Q: The target is RelE, a toxin-antitoxin protein from Alphaproteobacteria: MSKPLHTVVETPDYVADAKRAGTTEAERQRSVDTYAKTPDYGDEIQGSGGFRKGRVAGRGKGRSGGYRVVSIYLDETTPVFLVAVLSKGDRENFTDAEVAEFKKVATAIKSARRRSKQR

The starting minibinder is: MKLKDEPLDFYIEPGENKSDEYIEEVLDFMKDYKEYLIKEKGLKEDVILEVRIKDGDKVRYYTI

Modelled complex:
């Protein structure tokens, strides 16, 4: 039987990145389905507080034809957030400053979740 | 405002939990995330974000 689906949030930055990359609605739905089934999909970005990067297959191309999705998944009680789409030409590695920014976002998500659970 | 021409959308595919209480928690969370964007990323304070929550073939719209 299929596993329970996890809640997926597409952020405004992710939607903007996806539009700029020319993704179709079907490709966006495939990304959502991937993270709904596997919220910790992808490789951890070290020091980011929970961010991951992973390739979701795009139409027409195998290994190299997908989109790189940046996501954050903290635990089973919070939604997984899709926060960016990276193009093939973007840097593979993030600077220390970029990682620090990811950590600030992770902290904001943790704070929002803690607030909703307590109140 | 500039964001009206292309609304800032959050698309949410609920998992197993679809209760009104869960949806309210998600919306409260998105309000805190909006505050982060305003304070740290230069989002204008008067921007309205649209949260779109899928419910099968339907989409429910919320503003924050």
């Amino acid at each position: 039987m299929s596993k329970p689906l996890h809640t997926v949030v597409e952020t405004p930055d992710y939607v903007a990145d996806a539009k700029r990359a020319g993704t179709t609605e079907a490709e966006r739905q495939r990304s959502v389905d991937t993270y709904a089934k596997t919220p910790d999909y992808g490789d951890e970005i070290q020091g980011s507080g929970g961010f991951r990067k992973g390739r979701v297959a795009g139409r027409g191309k195998g290994r190299s034809g997908g989109y790189r999705v940046v996501s954050i998944y903290l635990d089973e009680t919070t939604p997984v957030f899709l926060v960016a789409v990276l193009s093939k030409g973007d840097r593979e590695n993030f600077t220390d400053a970029e990682v620090a920014e990811f950590k600030k976002v992770a902290t904001a998500i943790k704070s929002a979740r803690r607030r909703s659970k307590q109140r | 405002m500039k964001l009206k021409d292309e609304p800032l959308d959050f698309y949410i595919e609920p998992g197993e939990n679809k209760s009104d209480e869960y949806i309210e928690e998600v919306l409260d969370f998105m309000k805190d995330y909006k505050e982060y964007l305003i304070k740290e990323k230069g989002l204008k304070e008067d921007v309205i974000l649209e949260v779109r929550i899928k419910d099968g073939d339907k989409v429910r719209y919320y503003t924050i």

Where do they meet?

A: The binder's first strand pairs with target V8 to E10, while its first helix lies against target F81 and the helix running through A108, A112 and R115. All structures and outcomes here are computed, with no measured affinity behind them.

Q: Call the best design so far the parent. What does the substitution G15E do to it?

A: Binder G15, in a loop, makes a backbone hydrogen bond to target T7. Computed binding goes down, and the mutant cannot be placed reliably. The loop may need glycine's small size or flexibility.

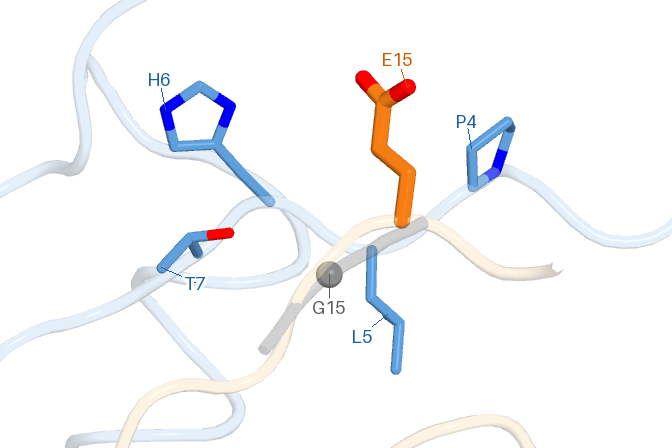
G15E near target P4, L5, H6 and T7, with the old side chain gray, the new one orange and target residues blue. Each close-up shows one of several predicted models, with close polar atoms joined by dashes; a bond that most other predictions lack is treated as absent in the text.

Q: And E16Q, next door?

A: Binder E16 rests on target P4 and pairs backbones with L5. Predicted affinity holds steady, so the parent stays. Glutamine keeps both contacts and adds a hydrogen bond to the L5 backbone, without evident benefit.

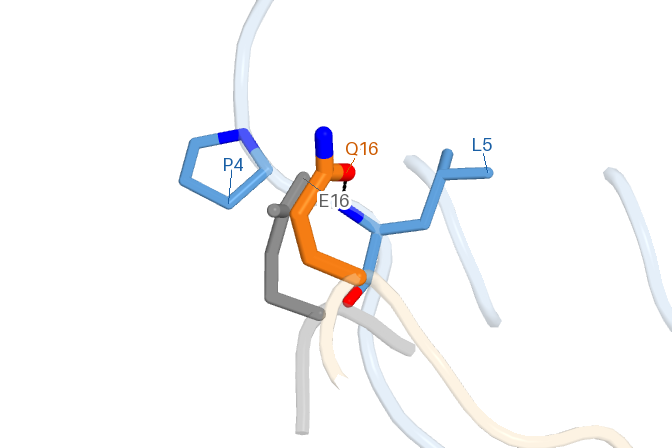
E16Q beside target P4 and L5.

Q: What about P14L?

A: Binder P14, just past the first strand, only grazes target T7. Predicted affinity rises sharply, and this mutant becomes the parent. Leucine also just grazes T7, but binder E16, F29 and Y33 gain packing on target L5, T78 and T11 respectively, while binder K54 loses its hydrogen bond to target Q29. Removing proline's backbone constraint may let the binder settle better.

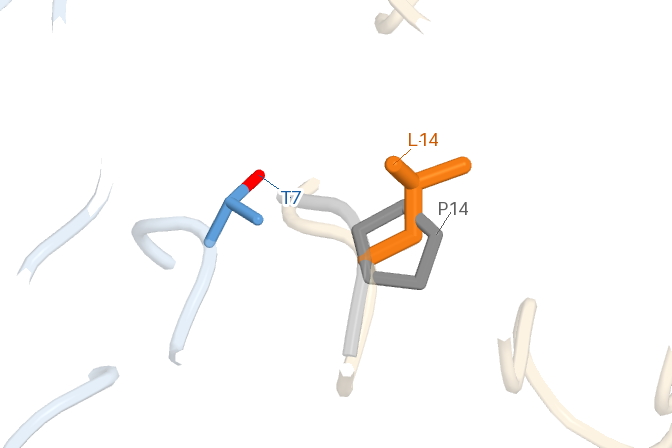
P14L beside target T7.

Q: How do Y22L and F29Y fare together?

A: In the binder helix, Y22 packs against and hydrogen-bonds to target T7, and F29 nestles among target T78, P79, F81, I109, A112 and R113. The mutant is expected to be a much weaker binder and is dropped. L22 hardly reaches T7, and Y29 keeps only F81 and I109. Either loss could be responsible.

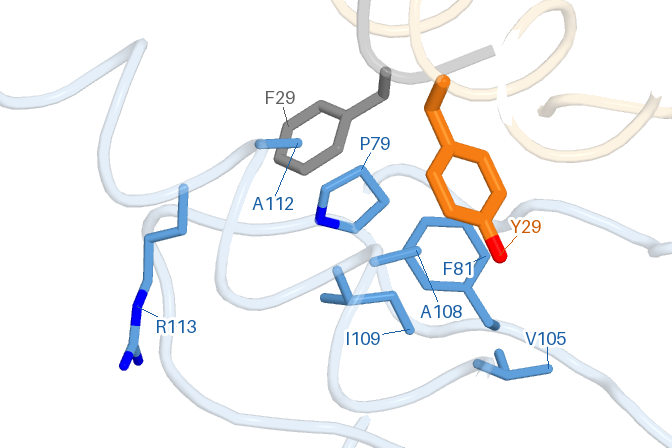
F29Y among target residues including P79, F81, I109 and A112.

Q: What happens with K18Q?

A: Binder K18, in the loop, brushes target T7. Computed binding is about unchanged, and lysine stays. Glutamine is equally peripheral, though binder D32 gains a hydrogen bond to the target A112 backbone.

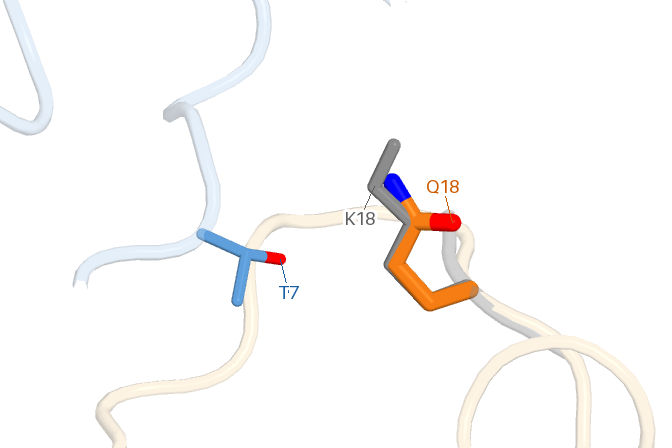
K18Q near target T7.

Q: And Y33Q?

A: From the binder helix, Y33 leans on target T11 and V105. This mutant is far less likely to bind, by the model, and is discarded. No dependable complex emerges, so it is only an inference that glutamine cannot replace the ring's broad packing surface.

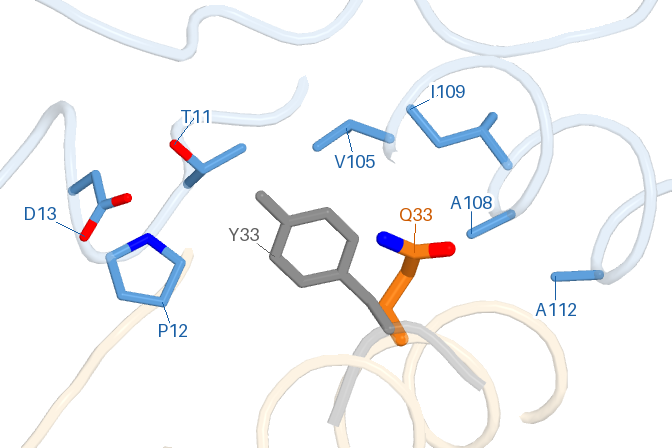
Y33Q amid target residues including T11, V105, A108 and I109.

Q: What does Y36E do, one turn along?

A: Binder Y36 hydrogen-bonds to target E101 and contacts K104 and V105. Computed binding goes up greatly, making this the parent. E36 lies farther along the target helix, against A108, S111, A112 and R115, with a salt bridge to R115. Binder Y33 trades target T11 for F81 and A108, while binder M30 loses its packing on target V9 and F81. A flexible polar side chain may permit a better seating of the helix.

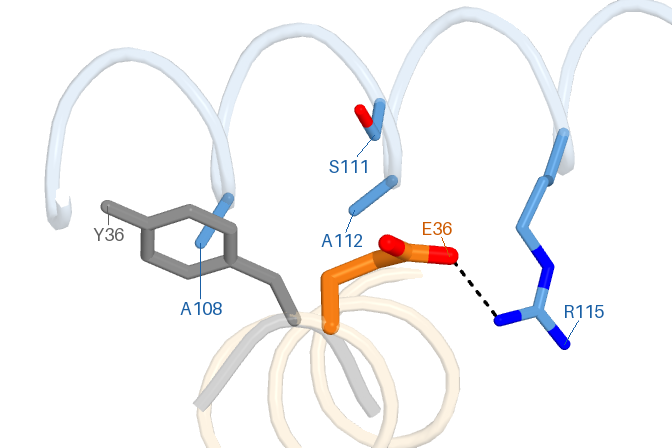
Y36E with target A108, S111, A112 and R115, the old binder overlaid on the new pose.

Q: How about Y11V with Y33F?

A: Binder Y11 pairs backbones with target E10 and packs against E10 and V15; binder Y33 touches target F81, A108 and I109. Predicted affinity barely moves, and neither substitution is kept. V11 retains the backbone bond without the packing, and F33 retains tyrosine's contacts, suggesting the hydroxyl is dispensable. New target contacts from binder M1 and K2 could mask a loss, however.

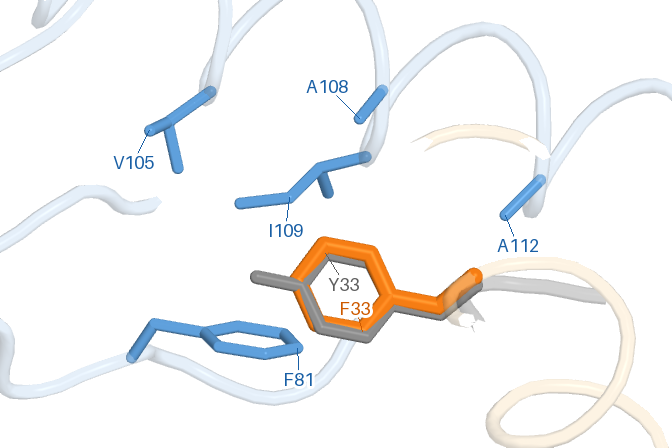
Y33F with target F81, V105, A108, I109 and A112.

Q: And Y11F with K18Q?

A: Binder Y11 sits on target E10 and V15, while binder K18 now has no lasting contact. The mutant is expected to bind about as well, leaving the parent in place. F11 preserves the backbone bond and packing, and Q18 stays free.

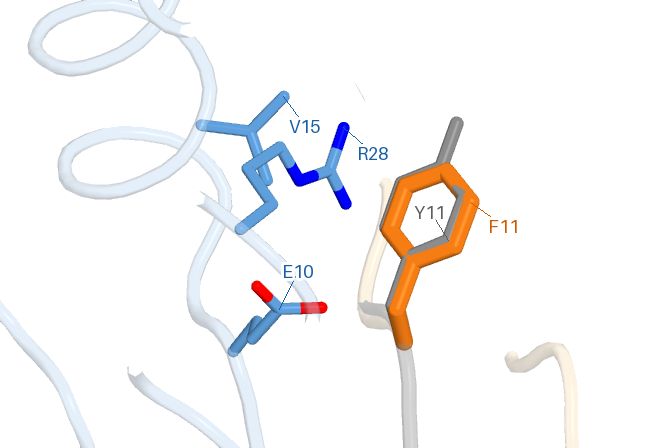
Y11F with target E10, V15 and R28.

Q: What comes of K2I?

A: Binder K2 has no regular partner on the target. Computed binding stays level, and the parent stands. Isoleucine finds no partner either, which probably explains it.

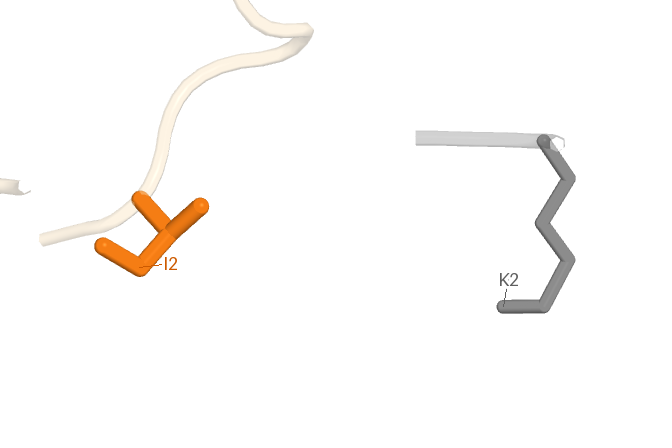
K2I, the old binder overlaid on the new pose, with no target residue near enough to draw.

Q: What about reversing a charge with E35K?

A: Binder E35 rests against target R115 in a salt bridge. Predicted affinity is much the same, and E35 stays. Lysine puts like charges close together, so this pairing seems to count for little.

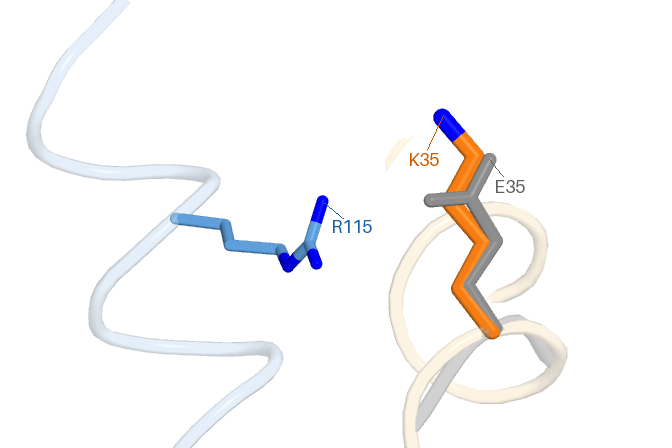
E35K beside target R115.

Q: How does M30I with D32N turn out?

A: Binder M30 skims target F81; binder D32 contacts target A112 and forms a salt bridge with R115. Predicted affinity falls, so both are left behind. I30 only skims target V9 and F81, while N32 keeps its packing but exchanges the bridge for a hydrogen bond to target S116. The lost charge may matter, though neither substitution is isolated.

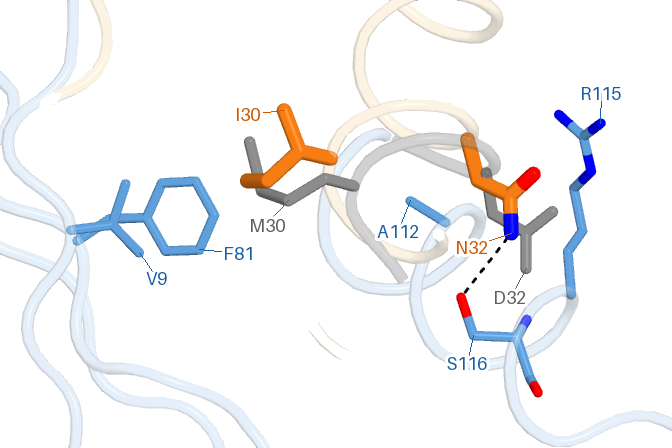
D32N and M30I with target V9, F81, A112, R115 and S116.

Q: And E36Q?

A: Binder E36 touches target A108, S111 and A112 and bridges to R115. By the model, the mutant is about as likely to bind, and the parent remains. Glutamine keeps just A108 and S111, suggesting the salt bridge is not essential.

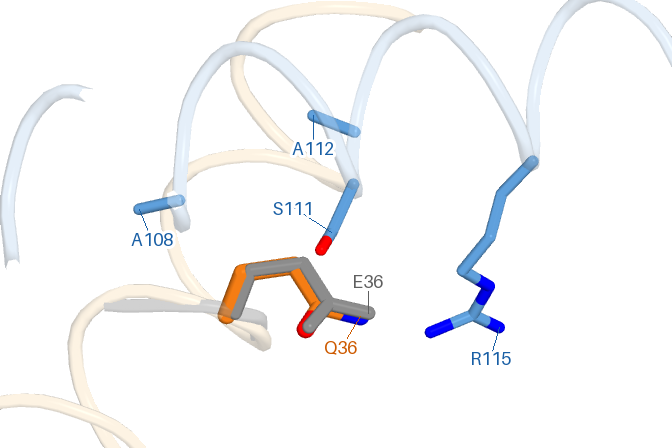
E36Q with target A108, S111, A112 and R115.

Q: What about E36L?

A: Starting from those same E36 contacts, computed binding goes down, and leucine is not kept. It packs against target A108 and A112 but loses S111 and R115, and binder F29, Y33 and E40 each give up some packing. This partly polar patch appears to prefer a polar tip.

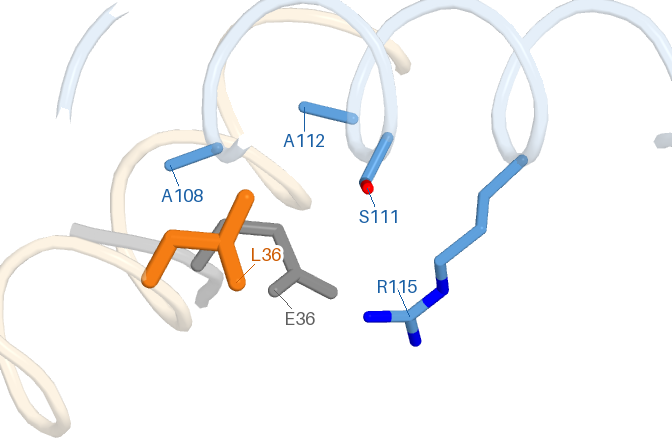
E36L with target A108, S111, A112 and R115.

Q: What do L14A and F29Y do together?

A: Binder L14 grazes target T7, and binder F29 sits among target T78, P79, F81, A112 and R113. Predicted affinity hardly changes, so the parent stays. Alanine grazes T7 too, consistent with proline's removal mattering more than leucine itself. Y29 loses T78 but hydrogen-bonds to the target I109 backbone. That casts suspicion on Y22L in the earlier pair, although the parent differed.

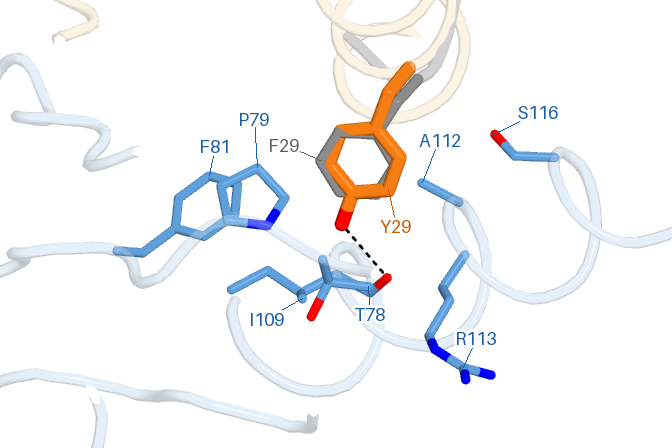
F29Y among target residues including T78, P79, F81, I109 and R113.

Q: And M1G with E36R?

A: Binder M1 makes no lasting contact, while E36 has its packing and its bridge to target R115. The mutant is expected to be a stronger binder and becomes the parent. R36 lies along target T107, A108 and S111, despite the like charge of R114 nearby. Binder F29 gains target I109, and binder L37 gains target A108. Since G1 stays clear of the target, arginine is the likelier cause, but the two are not separated.

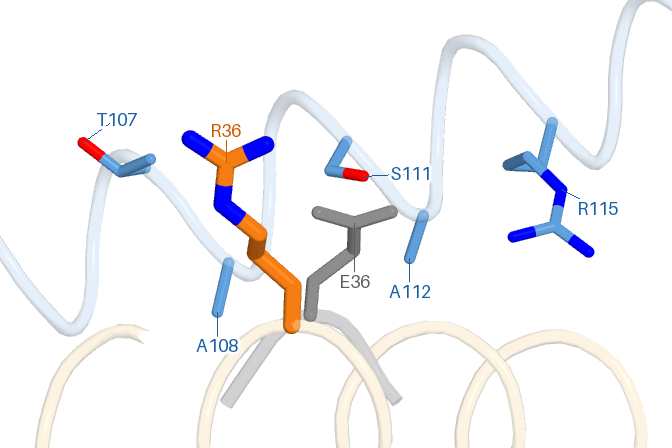
E36R with target T107, A108, S111, A112 and R115.

Q: What does E35K do in this parent?

A: Binder E35 still bridges to target R115. Computed binding shows no real shift, and E35 is retained. Lysine makes no persistent contact, again suggesting a dispensable bridge.

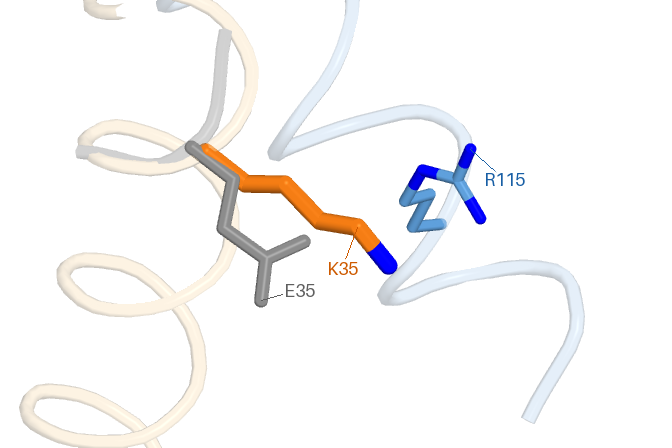
E35K near target R115.

Q: Which design comes out best?

A: The one carrying M1G, P14L and Y36R, with a confidently modelled interface and predicted affinity far above the start: GKLKDEPLDFYIELGENKSDEYIEEVLDFMKDYKERLIKEKGLKEDVILEVRIKDGDKVRYYTI

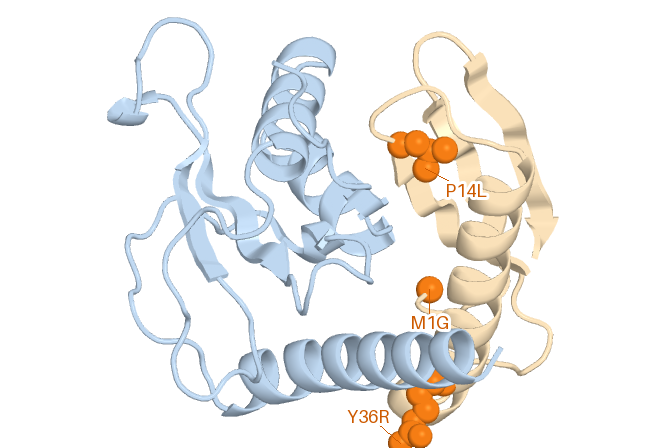
The whole final complex, target pale blue and binder pale orange, with side chains that differ from the start as orange spheres.

Q: So what does this target want from a binder?

A: The predictions favor a strand whose positions 11 and 13 pair backbones with target E10 and V8, followed by a loop without proline at 14 and with glycine at 15. On the binder helix, they favor aromatic rings at 29 and 33 against target F81 and I109, and a long polar side chain at 36 near target A108 and S111, where no particular charge seems required.

Binder Y22, bonded to target T7, and binder D32, bridged to target R115, look worth keeping, though that evidence comes from paired substitutions. Binder positions 2, 11, 16, 18 and 35 tolerate the replacements tried. The predictions argue against glutamate at 15, glutamine at 33, and tyrosine or leucine at 36.